# Mutating a nanobody against FliS

The target is the flagellar secretion chaperone FliS.

Target sequence: MSPNKQHQAYQDNAVNTASGAELTLMLYNGCMKFVKQAIKDVEANHFEEKNTNIQKAQNIIQELIITLDPKIEISNQFLPLYDYMLFRLKEANINNNVEYLQEVLELITDFRDTWKQVILEIRKKQYAQGAHV

Starting nanobody, numbered sequentially along the chain: QVQLQESGGGLVQPGGSLRLSCAASGFDPGDISESWVRQAPGEGREWVSSILVYTGSTYYADSVKGRFTIARDNVKNTLYLLMDSLKSDDTAVYYCARAVLRGGRAEYDYWGQGTQVTVSS

Modelled complex:
């Protein structure tokens, strides 16, 4: 197989992996990372780092909001849930509240796991079974 | 426990205006959004507008953008829908609803009984 054909197959796979879907998954994972770090920062009394990591998590949630179709997301309650997470992150930052950070972490993890399932279902989209040769 | 009561519906001519109110009694700490949803005869429910509890951000269906305004009075615990430039297609029963966060999920748990809006020439 020529090197040019392998390079083409790799590029086609990258395009076909639904790059928007993978970017969204990376945003969820990044948000989880920053919230986990903020929990450690609060527990260690590292308040400057805590503030930075909470702000980074909030910025990721704002990016998620900007990329949504509001009609679809309100029907699925995503926008209200993102709105709630921004509020809880703000309150956790003010009060150094690990329980609020844990609540946000659980919600983000649920979103990430749900999004993984959506990606899996899109890839299994149907015609997969069918043909025998 | 939350109870919702809509009011302000009625008969209006095309191009007219109405203000709907949704008075709430009680409070659920899980409330995350307040919405107006309408149902025309023989049709399914259609989302109209929402206001998000924490940021106050507002969203509208394309069919009502520029004509309807959602607003909340926190002191009175009352949600409003200001409807201008009404059309016959706006004829429906209008419900207010609250979405509630429970166990990581959000559902419309509280509904009013509805108020009739009729736009007739």
């Amino acid at each position: 197989m020529s090197p040019n054909k392998q390079h083409q197959a790799y590029q086609d796979n990258a395009v076909n992996t639904a790059s928007g879907a993978e970017l969204t998954l990376m945003l969820y994972n990044g948000c989880m990372k920053f919230v986990k770090q903020a929990i450690k920062d609060v527990e260690a009394n590292h308040f400057e780092e805590k503030n930075t990591n909470i702000q980074k998590a909030q910025n990721i949630i704002q990016e998620l909001i900007i990329t949504l179709d509001p009609k679809i997301e309100i029907s699925n309650q995503f926008l209200p849930l993102y709105d709630y997470m921004l509020f809880r992150l703000k309150e956790a930052n003010i009060n150094n509240n690990v329980e609020y950070l844990q609540e946000v972490l659980e919600l983000i993890t649920d979103f990430r796991d749900t999004w993984k399932q959506v990606i899996l279902e899109i890839r299994k989209k149907q015609y997969a079974q069918g043909a025998h040769v | 426990q939350v109870q919702l009561q809509e009011s302000g519906g009625g008969l209006v001519q095309p191009g007219g205006s109405l203000r709907l109110s949704c008075a709430a009694s009680g409070f659920d700490p899980g409330d995350i959004s307040e919405s107006w949803v309408r149902q025309a005869p023989g049709e399914g429910r259609e989302w109209v507008s929402s206001i998000l509890v924490y940021t106050g951000s507002t969203y509208y269906a394309d069919s009502v953008k520029g004509r309807f305004t959602i607003a909340r009075d926190n002191v009175k615990n009352t949600l409003y829908l200001l409807m201008d430039s009404l059309k016959s297609d706006d004829t429906a029963v209008y419900y207010c609803a609250r979405a509630v966060l429970r166990g990581g999920r959000a559902e419309y748990d509280y509904w009013g009984q509805g108020t009739q809006v009729t736009v007739s020439s």

All structures and binding outcomes here are computed predictions, not measurements.

## Trial 1: Y to L at position 59

In the nanobody's CDR2, Y59 rests against target I74 and L79. With leucine there, the design scores about level with the starting sequence, which remains the running best. L59 keeps the L79 contact, while both it and nanobody W47 lose I74. A smaller hydrophobic side chain seems sufficient here.

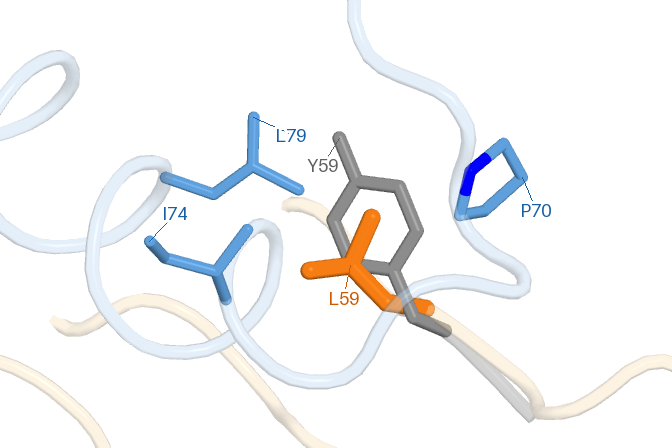
Y to L at position 59, with the old side chain gray, the new one orange, and target P70, I74 and L79 blue. The close-ups each come from a single predicted structure, whose polar contacts are dashed; the description keeps to bonds found in a majority of the models.

## Trial 2: A to Y at position 106

A106 in CDR3 sets its methyl group against target Q77 and L81. The tyrosine variant is predicted to bind worse than the running best. It cannot be placed reliably on FliS, so its contacts are unknown, but the ring may be too large for this spot.

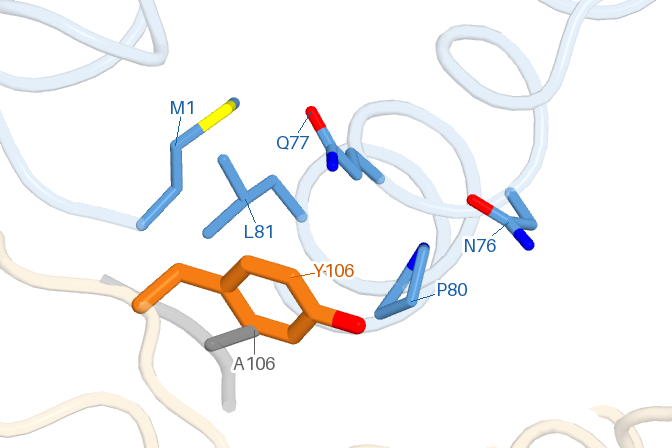
A to Y at position 106, with target N76, Q77, P80 and L81.

## Trial 3: Y to I at position 54

Y54 in CDR2 lies against target D83, Y84 and F87, and its backbone hydrogen-bonds to D83. Isoleucine scores far below the running best. No dependable binding geometry emerges. A short, branched side chain probably cannot replace a flat ring beside two target aromatics.

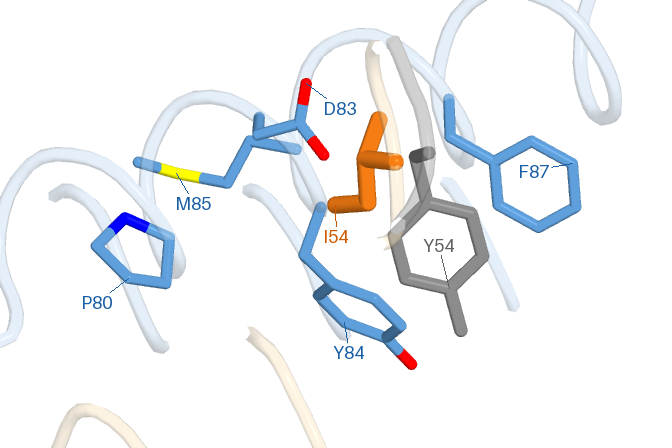
Y to I at position 54, overlaid on the earlier design's pose, with target D83, Y84 and F87.

## Trial 4: L to F at position 52

L52 in CDR2 contacts target L79, P80 and D83. Predicted binding is far worse with phenylalanine. The modeled complex is uncertain, but both residues are hydrophobic, which suggests a problem of shape: a rigid ring may not fit where leucine does.

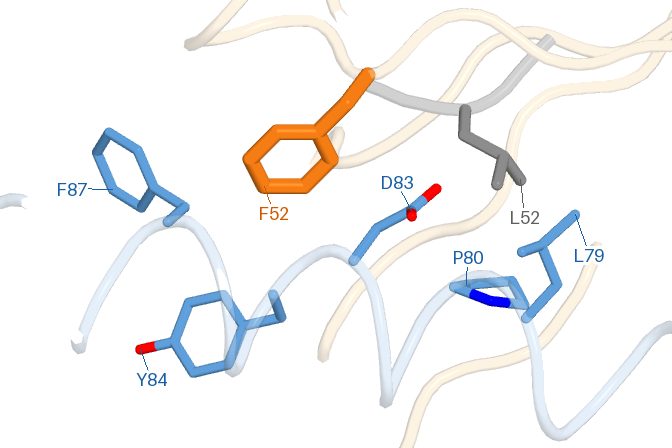
L to F at position 52, with target L79, P80, D83, Y84 and F87.

## Trial 5: G to N at position 104

G104 in CDR3 only grazes target L107. Asparagine scores about the same as the running best and is not kept. N104 reaches target D110, but the nanobody shifts and its W47 loses target I74, so gain and loss may cancel.

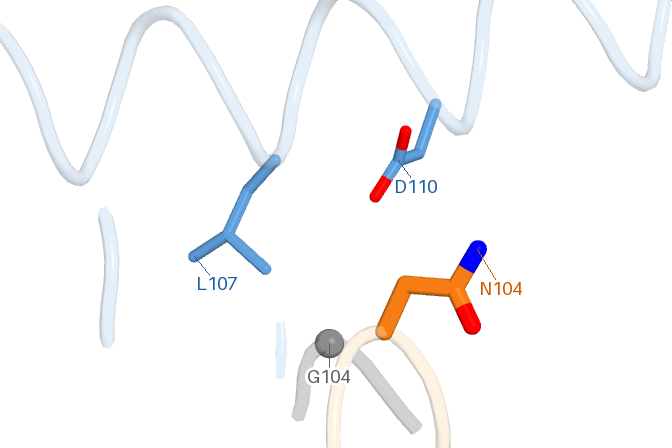
G to N at position 104, with target L107 and D110.

## Trial 6: A to L at position 106

Leucine replaces the CDR3 alanine beside target Q77 and L81. This variant scores below the running best. Its placement is unresolved, though the result echoes tyrosine and suggests little room for extra bulk.

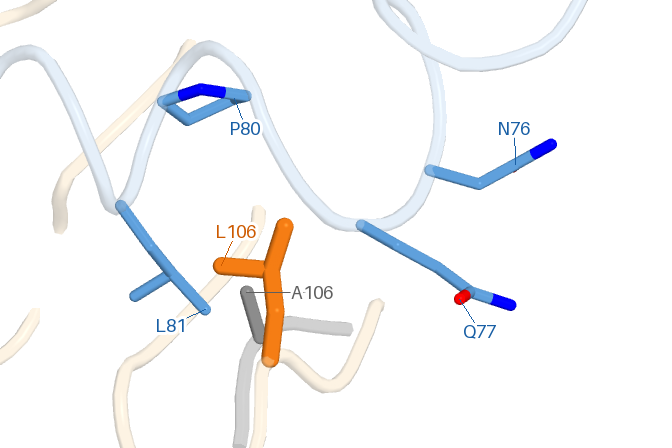
A to L at position 106, with target N76, Q77, P80 and L81.

## Trial 7: L to Y at position 101

L101 in CDR3 makes hydrophobic contact with target L81 and Y84. Tyrosine leaves predicted binding essentially unchanged, so leucine stays. Y101 holds both contacts and adds target L107. The site appears to accept a larger residue without rewarding the extra reach.

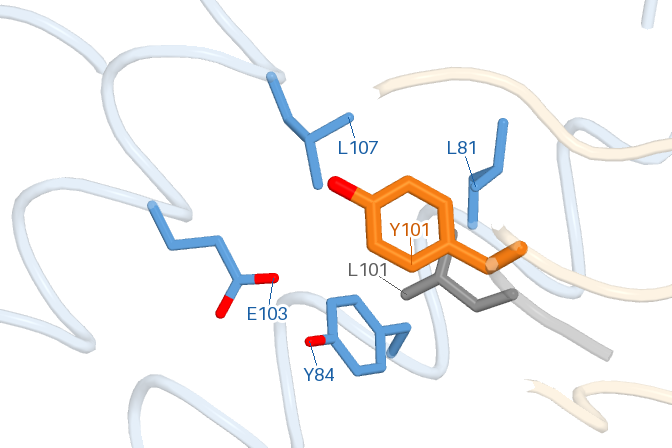
L to Y at position 101, with target L81, Y84, E103 and L107.

## Trial 8: Y to R at position 54

Arginine takes the place of the CDR2 ring that meets target D83, Y84 and F87. The design is predicted to bind worse, and its contacts cannot be assigned with confidence. The drop is smaller than with isoleucine, perhaps because a positive charge near D83 partly offsets the missing ring.

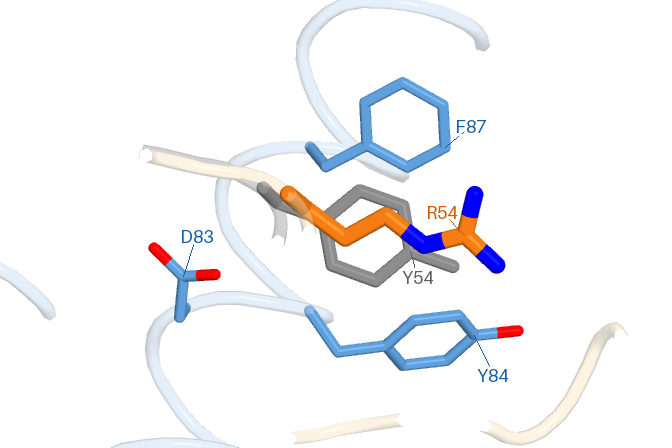
Y to R at position 54, overlaid on the earlier design's pose, with target D83, Y84 and F87.

## Trial 9: Y to F at position 108

Y108 in CDR3 brushes target I74 and Q77, and this mutation removes only its hydroxyl. The result scores below the running best, without a trustworthy model of the complex. The hydroxyl may have a polar role, but those light contacts do not explain the loss.

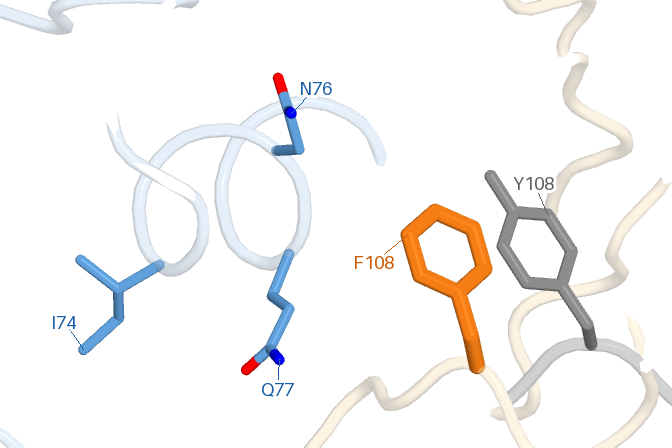
Y to F at position 108, with target I74, N76 and Q77.

## Trial 10: A to G at position 106

Glycine removes the CDR3 methyl group that touches target Q77 and L81. Predicted binding worsens, and the nanobody's position becomes uncertain. Since larger residues also scored lower, the site seems to need a small side chain. Glycine may also loosen the loop.

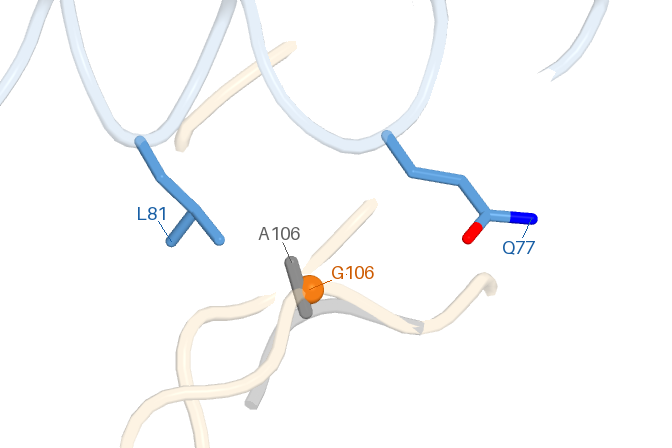
A to G at position 106, with target Q77 and L81.

## Trial 11: Y to M at position 59

Flexible methionine replaces the CDR2 tyrosine next to target I74 and L79. It scores on a par with the running best and is not carried forward. M59 touches target S75 and L79. Nanobody W47 and Y108 gain hydrogen bonds to target N76, while contacts with target I74 and Q77 are lost, apparently an even trade.

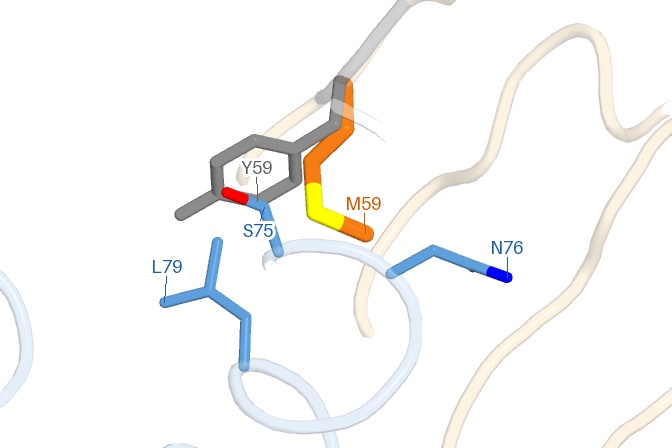
Y to M at position 59, with the old binder overlaid on the new pose beside target S75, N76 and L79.

## Trial 12: S to E at position 50

S50 in CDR2 sits against target I74. With glutamate, the nanobody is predicted to bind worse. There is no reliable structure to inspect, but burying a longer, charged side chain beside a hydrophobic residue is likely to be costly.

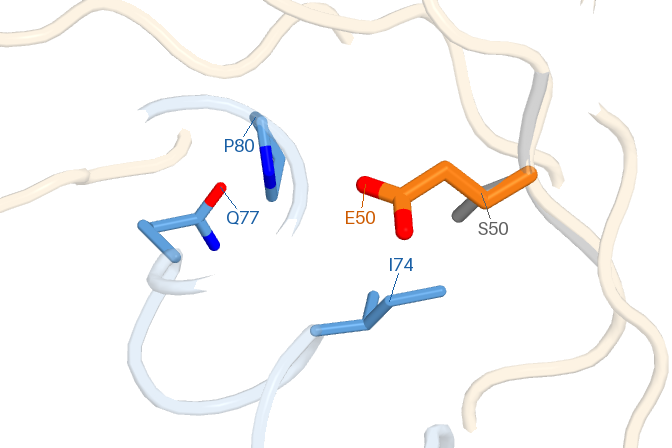
S to E at position 50, overlaid on the earlier design's pose, with target I74, Q77 and P80.

## Trial 13: Y to M at position 54

This mutation puts methionine where the CDR2 tyrosine meets target D83, Y84 and F87. The variant scores far below the running best and has no well-defined placement. Together with isoleucine and arginine, it suggests that the aromatic ring matters more than hydrophobicity alone.

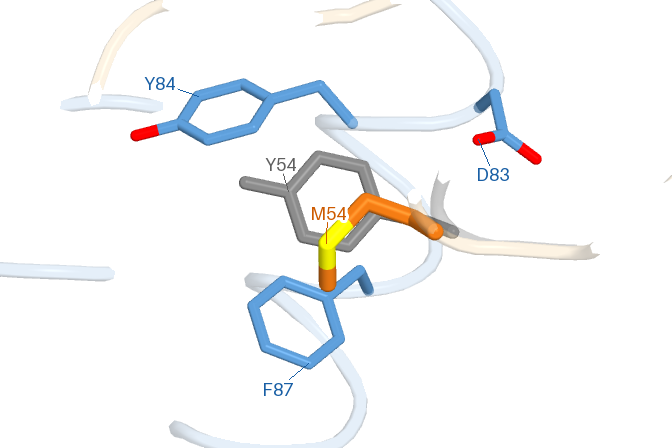
Y to M at position 54, overlaid on the earlier design's pose, with target D83, Y84 and F87.

## Trial 14: V to R at position 53

V53 in CDR2 makes only glancing contact with target D83. Arginine scores above the running best and is carried forward. R53 also just skims D83, while nanobody I32, W47 and A106 lose target L81, I74 and Q77, respectively. These contacts do not explain the gain, although longer-range attraction to the acidic D83 is plausible.

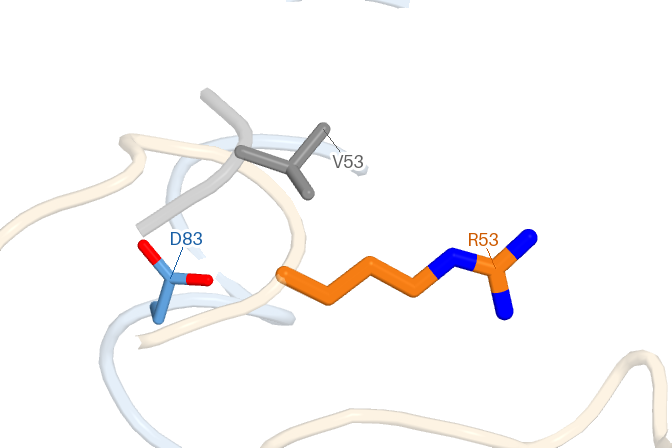
V to R at position 53, with target D83.

## Trial 15: I to L at position 32

In the running best, I32 of CDR1 lies against target P80 and Y84. The leucine variant is predicted to bind better and becomes the running best, retaining R53. L32 touches the same residues, so moving the side chain's branch point may simply give a more comfortable fit.

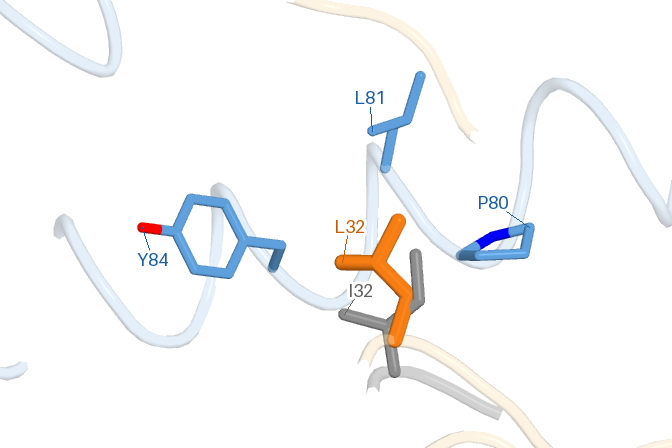
I to L at position 32, with target P80, L81 and Y84.

## Trial 16: T to S at position 55

T55 in CDR2 presses against target D83 and hydrogen-bonds to it through both backbone and side chain. Serine scores above the running best and joins L32 and R53. S55 preserves the hydrogen bonds but drops the packing contact, suggesting that threonine's methyl group is unhelpful so near the carboxylate.

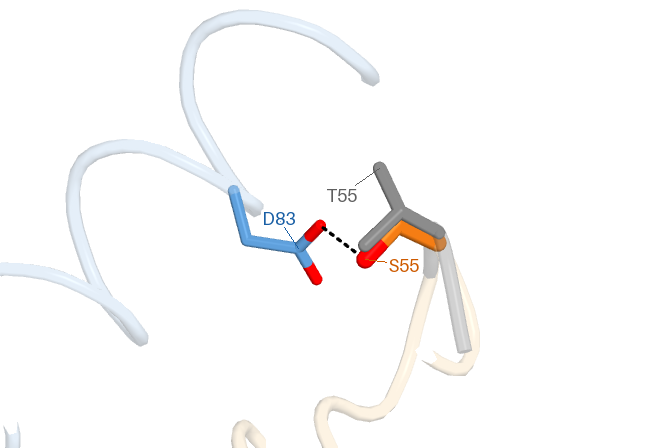
T to S at position 55, with target D83.

## Trial 17: E to M at position 34

E34 in CDR1 has no consistent contact with FliS. With methionine, predicted binding is far worse. M34 makes no lasting contact either, but the nanobody shifts: its L32 loses target P80 and Y84, while its L101 gains target P80 and L81 and its A106 regains target Q77. The glutamate may act indirectly by supporting the arrangement of the loops.

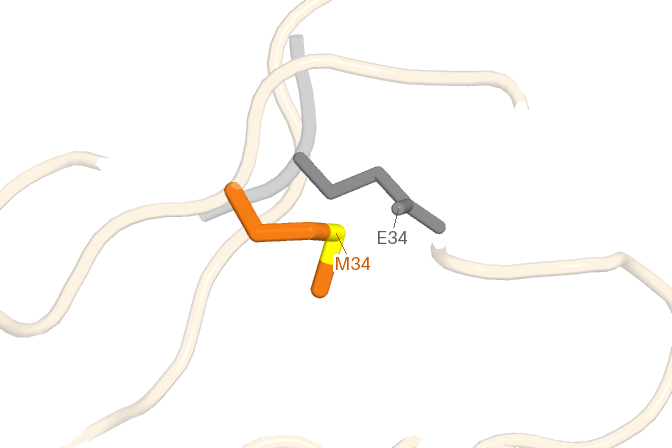
E to M at position 34, with no target residue close enough to draw.

## Trial 18: A to S at position 106

In the running best, A106 of CDR3 touches target L81. Serine makes no appreciable difference to predicted binding, so alanine stays. S106 keeps the L81 contact. Set beside tyrosine, leucine and glycine, this suggests that size matters more than polarity here.

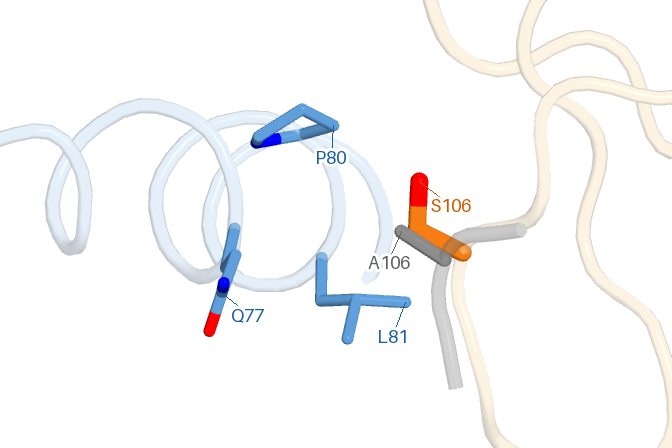
A to S at position 106, with target Q77, P80 and L81.

## The final design

The overall best combines I to L at position 32, V to R at position 53 and T to S at position 55. It is predicted to bind far better than the starting nanobody, and its interface is modeled with confidence.

Final sequence: QVQLQESGGGLVQPGGSLRLSCAASGFDPGDLSESWVRQAPGEGREWVSSILRYSGSTYYADSVKGRFTIARDNVKNTLYLLMDSLKSDDTAVYYCARAVLRGGRAEYDYWGQGTQVTVSS

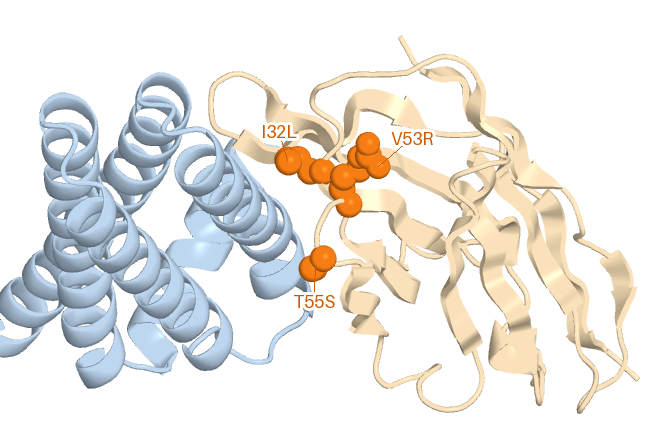
The final complex, with FliS pale blue, the nanobody pale orange and the side chains that differ from the start as orange spheres.

## What FliS wants from a binder

The predictions favor a close fit to the target's helical surface from L79 to F87, with polar partners for D83. On the nanobody, that means an aromatic Y54 against target Y84 and F87, a small hydrogen-bonding S55 at target D83, and a positive R53 nearby. Leucines at nanobody positions 32 and 52 suit the surface around target P80, which nanobody S33 also touches.

Elsewhere on the nanobody, position 106 favors alanine or serine, while positions 59 and 101 accept either aliphatic or aromatic side chains. Framework W47 completes the interface against target I72 and N76.

The predictions disfavor removing the ring at nanobody position 54, adding one at 52, placing glutamate at 50, or putting glycine or a bulky residue at 106. They also favor keeping nanobody E34 and Y108, even though these make little direct contact with FliS.